The target is a hemerythrin-related protein from Clostridiaceae, possibly a single domain of it.

Target sequence: MFEWKDEYACGIKRIDDEHQKLFEIGQSIYELAVNENHVDYFGDILNLIDDLKEYTVYHFEDEEKIMQMYDYPGYSEQKRVHDKFIEKIESLDLDEMDEDIQKSILNILDFVYNWISSHILGMDLKIKDYFDELKLSRLKNSK

Starting binder sequence: GPMTLRERYRAIYREAKARGDSDAYLDNSKDLHDAAQAGEYGPDALAQLRAYLIAHPYFLEEPTDDDFDQ

Structure prediction before any mutation:
């Protein structure tokens, strides 16, 4: 379940919208995967998983560009963590067919949800703190 | 002569403000950042652009007329 929580809002509207879109895609996959007729939706589920992977790449690139524009000192660590997650999600293989495919999809969603929510709370919220700090420093030096 | 970094940023800001188009502001600012990073505006360009972006806190507040007096 991809529940958006108010504590995930970092205060940068574009980034918050992108995080909510990731949660929306993940929730759509979840709803099809738990449906009684989920076998009938398997093609749709695979397409949505591809959409989630593509949007994650777009989101990380957009976020990284914003960090570069503002000379965010945490940029290199953010990029490193982003690159590792992309490598992980691109390596996910539903071809482990000895198990229930529904269980495999739900495990992927659980991993993605826990990773994204922890990343937002642990790293992305600090970007706003940096902007607030720069604004305060600018005001002190404006005279 | 060619536009300065400040003049180009001002044009991006004015157009986005006139249209209410915050996505265009960010996309065009990204393009300007790429140009500054490529050396188009000299060695201090990235720091100067950062100062303009912070003076226009697009992500936090609406811009003010003072954003362009730097």
């Amino acid at each position: 379940m991809f529940e958006w929580k108010d504590e995930y809002a970092c205060g940068i509207k574009r980034i918050d919208d992108e995080h909510q879109k990731l949660f929306e895609i993940g929730q759509s996959i979840y709803e099809l995967a738990v449906n009684e007729n989920h076998v009938d939706y398997f093609g749709d589920i695979l397409n949505l998983i591809d959409d989630l992977k593509e949007y994650t790449v777009y989101h990380f690139e957009d976020e990284e560009k914003i960090m570069q524009m503002y000379d965010y000192p945490g940029y290199s660590e953010q990029k490193r963590v982003h690159d590792k997650f992309i490598e992980k999600i691109e390596s996910l293989d539903l071809d482990e067919m000895d198990e229930d495919i529904q269980k495999s999809i739900l495990n992927i969603l659980d991993f993605v949800y826990n990773w994204i929510s922890s990343h937002i709370l642990g790293m992305d919220l600090k970007i706003k703190d940096y902007f607030d700090e720069l604004k305060l420093s600018r005001l002190k030096n404006s005279k | 002569g060619p536009m300065t970094l400040r003049e180009r940023y001002r044009a991006i800001y004015r157009e986005a403000k006139a249209r209410g188009d915050s996505d265009a502001y960010l996309d065009n600012s990204k393009d300007l950042h790429d140009a500054a990073q490529a050396g188009e505006y000299g060695p201090d360009a990235l720091a100067q652009l950062r100062a303009y972006l912070i003076a226009h806190p697009y992500f936090l507040e609406e811009p003010t007329d003072d954003d362009f007096d730097q």

All structures here are generated by a model, and every effect on binding is predicted from them rather than measured.

Trial 1. The starting binder is the first reference, the best design so far. What does L to V at position 53, in its third helix, do?

Result: The predicted effect is negative. L53 rests against the target's M69 and Y70, whereas the valine variant cannot be placed on the target with confidence. The shorter side chain may fail to reach this hydrophobic pair.

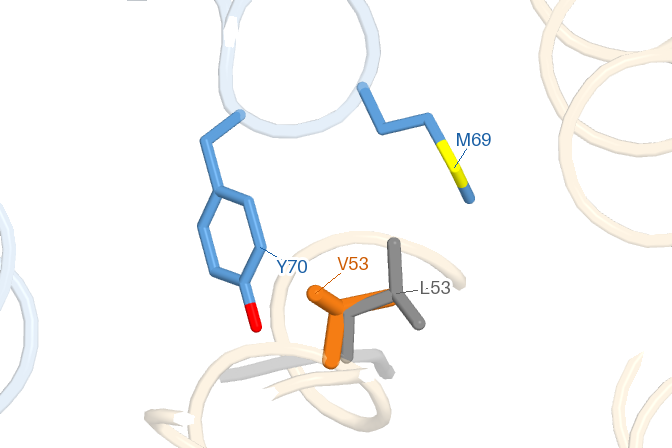
L to V at position 53, with the old side chain in gray, the new one in orange and the target's M69 and Y70 in blue. These views use one predicted model apiece and draw its polar contacts as dashes; the text goes by what most predictions agree on, which may be fewer bonds.

Trial 2. What follows from E to D at position 62, in a binder loop?

Result: The mutation is predicted to boost binding greatly, and this design becomes the reference. E62 has no stable partner, but D62, with the same charge and one carbon fewer, lies against the target's K13. The binder also shifts: its Q37 hydrogen-bonds to target K65, its A55 backbone hydrogen-bonds to R138, and its P57 meets K135. The benefit may owe as much to this repositioning as to the aspartate's own contact.

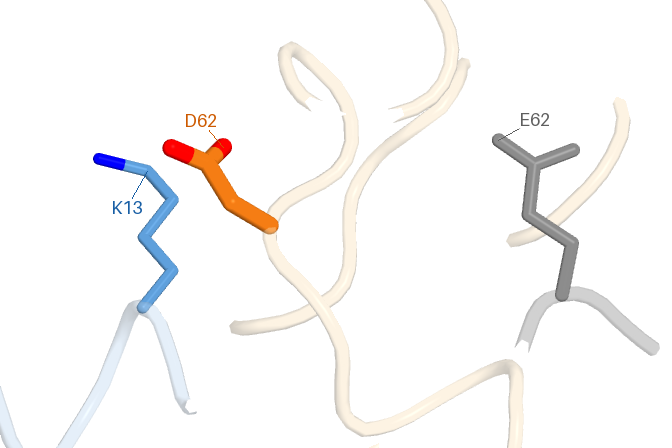
E to D at position 62, beside the target's K13.

Trial 3. How does H to F at position 56, in the third helix, fare?

Result: It is expected to hurt. Either ring only grazes the target's R138. Elsewhere, binder D67 gains a salt bridge to R138, but binder L60 loses its packing against Y70 and F131, and binder D23 nears the target's like-charged D17. These indirect changes may account for the setback.

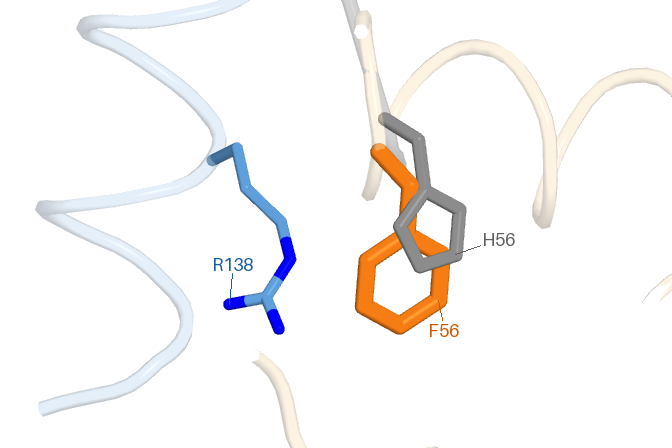
H to F at position 56, with the target's R138.

Trial 4. What is the effect of K to W at position 30, in the second helix?

Result: By the model, this design is far less likely to bind. In the reference, K30 lies against the target's K65; with tryptophan, no reliable placement emerges. A bulky, rigid ring may not fit where a flexible lysine does.

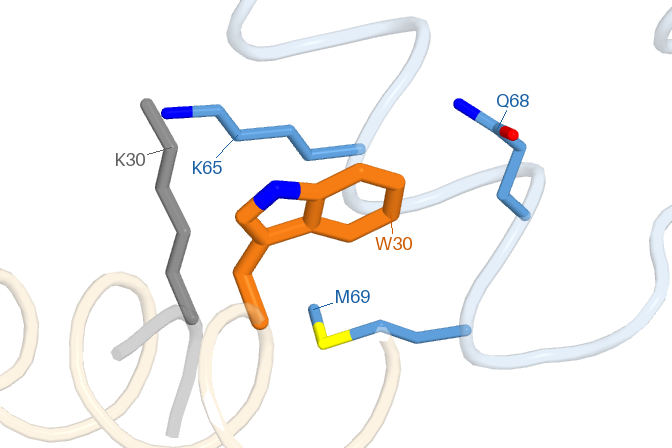
K to W at position 30, with the target's K65, Q68 and M69.

Trial 5. What about K to F at position 30?

Result: The predicted effect is strongly negative. Phenylalanine touches the target's I66 and M69 as well as K65, but the binder moves, and its H33 and D34 lose their hydrogen bond and salt bridge to K65. New contacts from binder S29, L53 and I54 apparently do not compensate for these polar links.

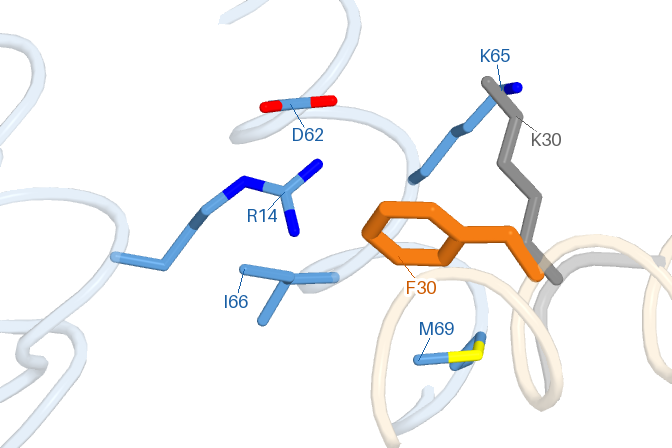
K to F at position 30, among the target's R14, D62, K65, I66 and M69.

Trial 6. How does the binder respond to H to V at position 33, in the second helix?

Result: This is predicted to impair binding severely. H33 hydrogen-bonds to the target's K65 and packs against both K65 and M69, while valine only brushes M69. Binder D34 and Q37 also lose their links to K65. A short, branched side chain seems unable to support this cluster.

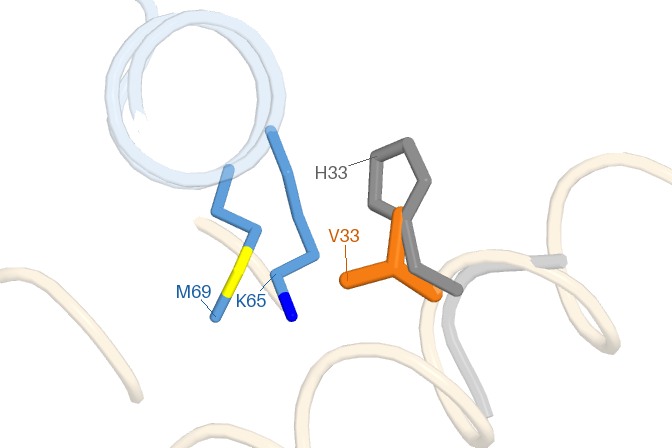
H to V at position 33, with the target's K65 and M69.

Trial 7. What about H to F at position 33?

Result: It is expected to help, and F33 joins D62 in the reference. Phenylalanine gives up the hydrogen bond but covers the target's Q68 along with K65 and M69. Its broad ring probably suits the methionine and the carbon stems of the two polar residues. Binder R50 gains a hydrogen bond to the Q68 backbone and binder Y58 engages F131 and D132, although binder L60 leaves Y70 and F131.

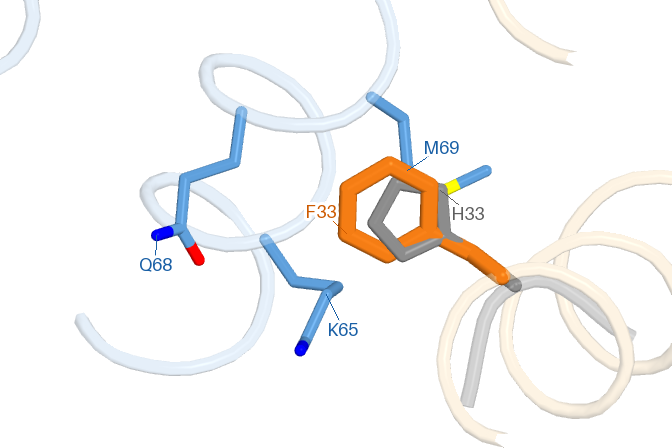
H to F at position 33, with the target's K65, Q68 and M69.

Trial 8. What does D to P at position 27, in the second helix, do?

Result: Binding is predicted to diminish sharply. D27 forms a salt bridge with the target's R14, and the model finds no convincing arrangement for the variant. Proline removes the charge and cannot donate a helical backbone hydrogen bond, so both changes may contribute.

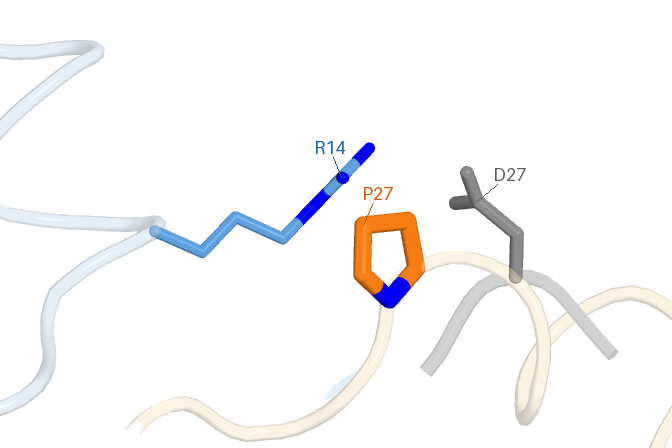
D to P at position 27, beside the target's R14.

Trial 9. What comes of reversing a charge, with K to D at position 30?

Result: The predicted effect is negative. In the current reference, K30 forms a salt bridge with the target's D62 and lies along K65 and M69, despite the nearby positive R14. Aspartate pairs with K65 instead and loses the D62 and M69 contacts. Binder E61 gains a salt bridge to K135, yet lysine's reach and charge appear to count for more.

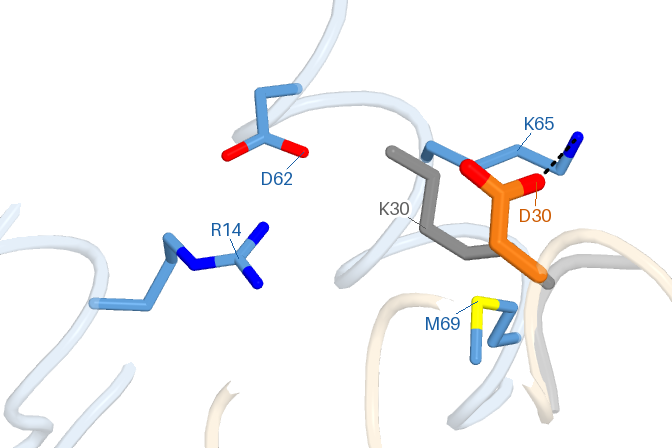
K to D at position 30, with the target's R14, D62, K65 and M69.

Trial 10. How does Q to D at position 37, in the second helix, fare?

Result: The model makes this design less likely to bind. Q37 only skims the target's K65, and the shorter aspartate finds no lasting partner, despite a charge that complements lysine. So small a contact change does not clearly explain the outcome.

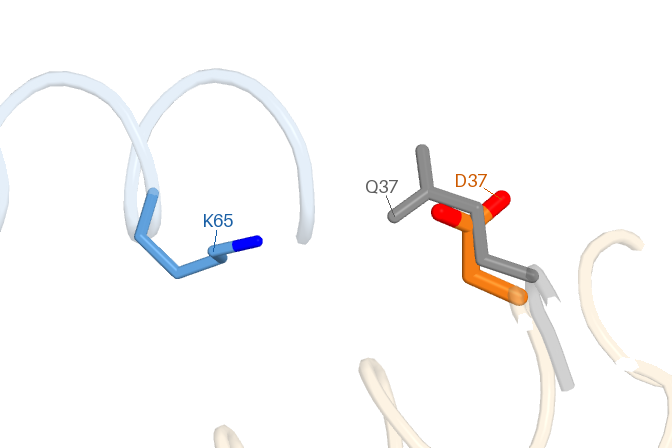
Q to D at position 37, with the target's K65.

Trial 11. What happens with F to L at position 33?

Result: It is expected to hurt badly. Leucine still meets the target's K65 and M69 but not Q68, and binder Y58 loses its hydrogen bond to D132. New salt bridges from binder R50 and E61 do not rescue the design. Together with the valine trial, this suggests that the site favors a flat ring over hydrophobicity alone.

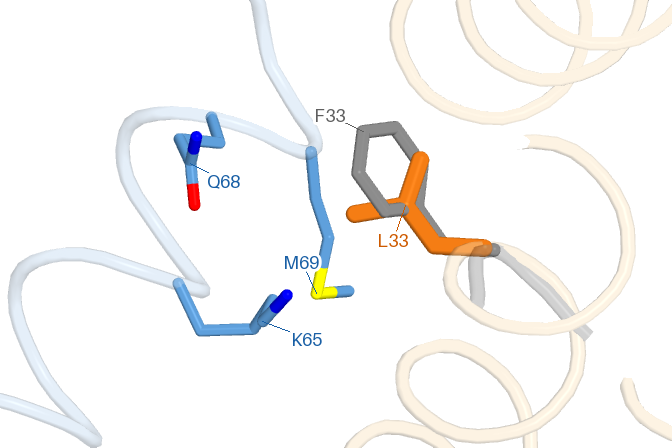
F to L at position 33, with the target's K65, Q68 and M69.

Trial 12. What is the effect of D to Q at position 27?

Result: The mutation is predicted to impair binding greatly. Neutral glutamine loses the salt bridge to the target's R14 and holds no other contact. The binder shifts, separating its K30 from target D62 and its F33 from K65, while its S22 and L26 find new contacts. Since glutamine is comfortable in helices, the missing charge is the likely problem it shares with proline.

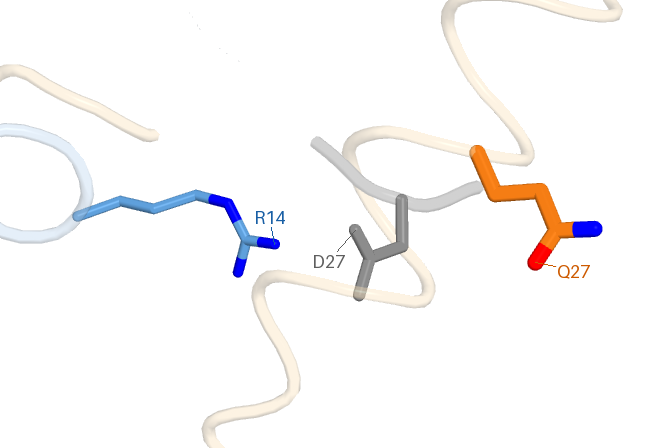
D to Q at position 27, beside the target's R14.

Trial 13. What does P to V at position 57, in the third helix, do?

Result: The predicted effect is positive, and V57 is carried into the reference. Proline contacts the target's L134 and K135; valine keeps both and adds Y70 and F131. It probably fills this largely hydrophobic patch better, and its backbone NH may steady the helix. Binder R50 gains a salt bridge to D71, and the backbones of binder D23 and L60 hydrogen-bond to R14 and K13, respectively. Binder Y58 lets go of F131 and D132.

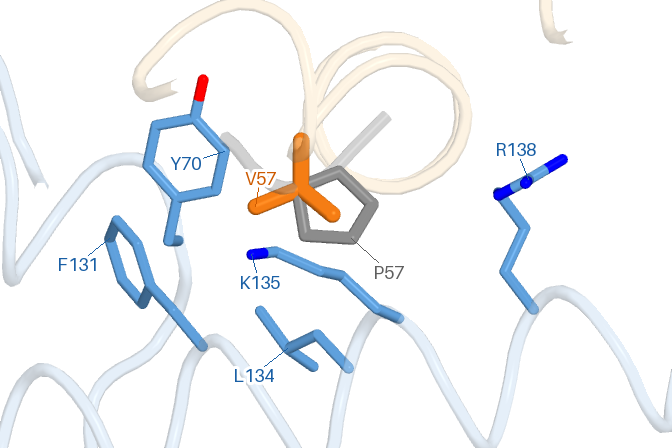
P to V at position 57, among the target's Y70, F131, L134, K135 and R138.

Trial 14. What follows from R to V at position 50, in the same helix?

Result: This design is much less likely to bind, by the model. R50 packs and forms a salt bridge with the target's D71, and hydrogen-bonds to the Q68 backbone. Valine's side chain can make neither polar link, which may be why the variant has no dependable placement.

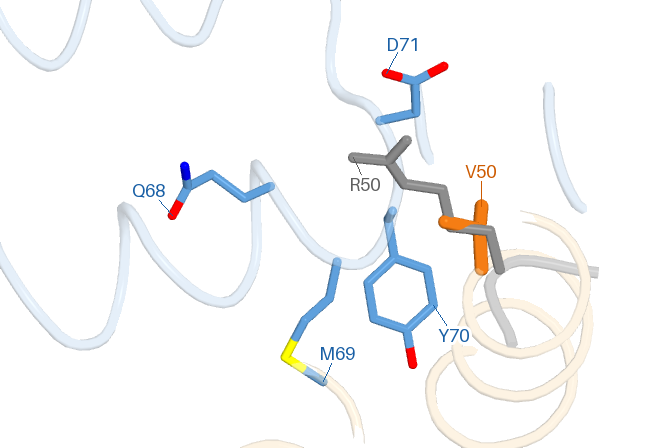
R to V at position 50, with the target's Q68, M69, Y70 and D71.

Trial 15. How does Y to F at position 58, in the third helix, fare?

Result: Predicted binding is about the same, so the reference keeps Y58. Tyrosine hardly reaches the target's K135, whereas phenylalanine, lacking the hydroxyl, settles against K135, R138 and L139. However, binder V57 loses Y70 and binder E61 loses I12, so gains and losses may cancel.

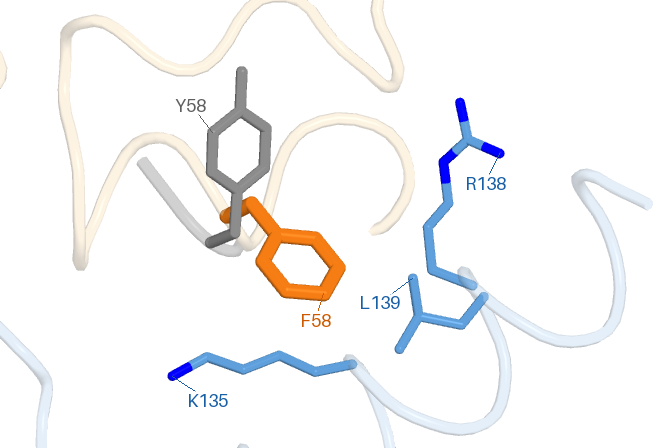
Y to F at position 58, with the target's K135, R138 and L139.

Trial 16. What happens with E to S at position 61, at the end of that helix?

Result: The predicted effect is roughly neutral, and the reference stands. E61 rests on the target's G11 and I12 and forms salt bridges with K128 and K135, but sits near the negative D132. Serine hydrogen-bonds to K135 and the G11 backbone. These bonds, less repulsion and new contacts from binder R50 and Y58 may offset the lost salt bridges.

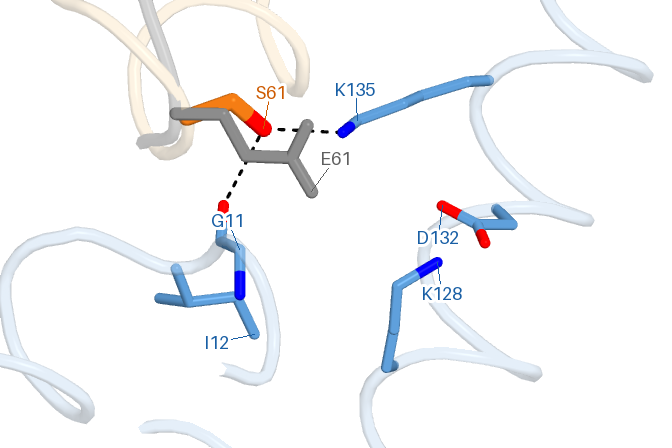
E to S at position 61, among the target's G11, I12, K128, D132 and K135.

Trial 17. What does L to I at position 53 do?

Result: It is predicted to diminish binding. Both isomers contact the target's M69 and Y70, and binder I54 and Y58 even add packing, so the contacts offer no clear explanation. Branching next to the backbone, as in valine, may fit less well here.

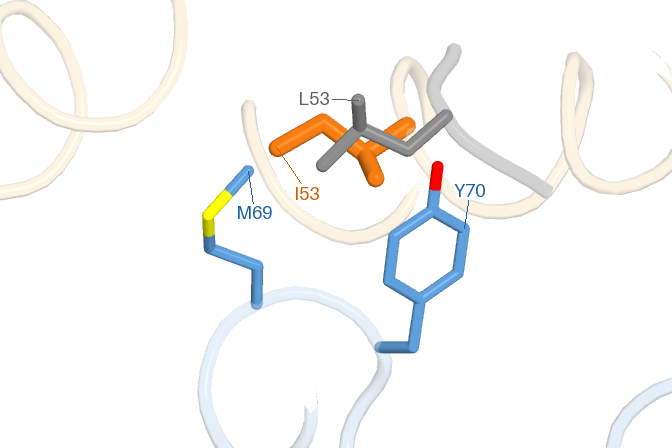
L to I at position 53, with the target's M69 and Y70.

Trial 18. What about L to T at position 53?

Result: The predicted effect is strongly negative. Threonine loses the target's M69 and scarcely meets Y70, and the binder sits in a different arrangement. It branches like valine and isoleucine but adds a hydroxyl, probably a further drawback against this hydrophobic pair.

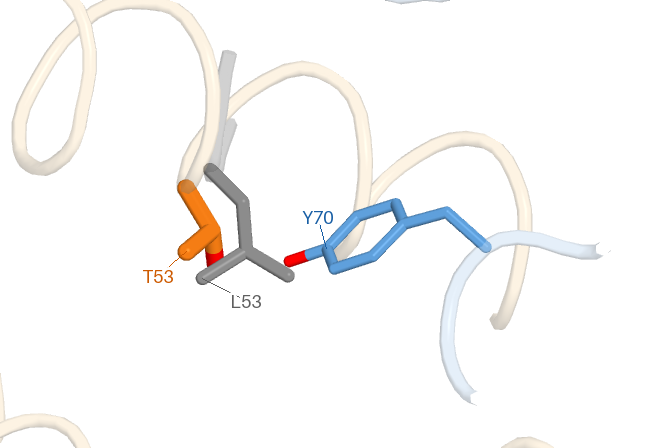
L to T at position 53, beside the target's Y70.

The best design overall is the reference from trial 13, combining E to D at position 62, H to F at position 33 and P to V at position 57. It is predicted to bind far better than the starting binder, and its interface is modelled with confidence.

Final binder sequence: GPMTLRERYRAIYREAKARGDSDAYLDNSKDLFDAAQAGEYGPDALAQLRAYLIAHVYFLEDPTDDDFDQ

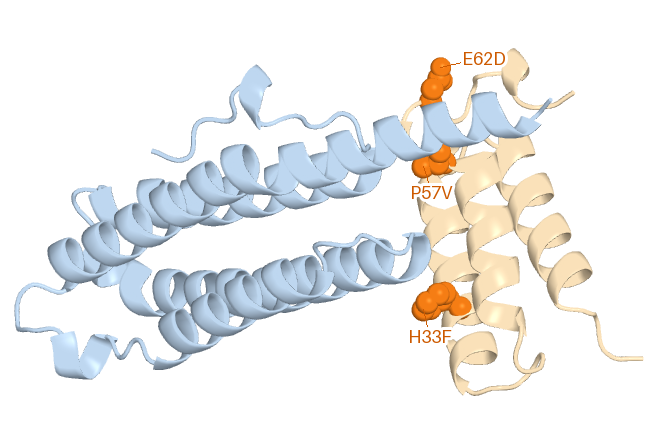
The final complex, with the target in pale blue, the binder in pale orange and the mutated side chains at positions 33, 57 and 62 as orange spheres.

Against this target, the predictions favor well-fitted hydrophobic packing bordered by complementary charges. The packing calls for phenylalanine at binder position 33 over the target's K65, Q68 and M69, leucine at 53 against M69 and Y70, and valine at 57 against Y70, F131 and L134. The favored charges are aspartate at 27 for the target's R14, lysine at 30 for its D62, and arginine at 50 for its D71. Binder D34 also pairs with K65, though no trial mutates it. In the binder's loop, aspartate is much preferred to glutamate at 62, while positions 58 and 61 tolerate the one substitution tried at each.

The predictions argue against aromatic or acidic side chains at 30, valine or leucine at 33, and side chains that branch next to the backbone at 53. They also disfavor removing the charge at 27 or 50, and placing aspartate at 37 or phenylalanine at 56.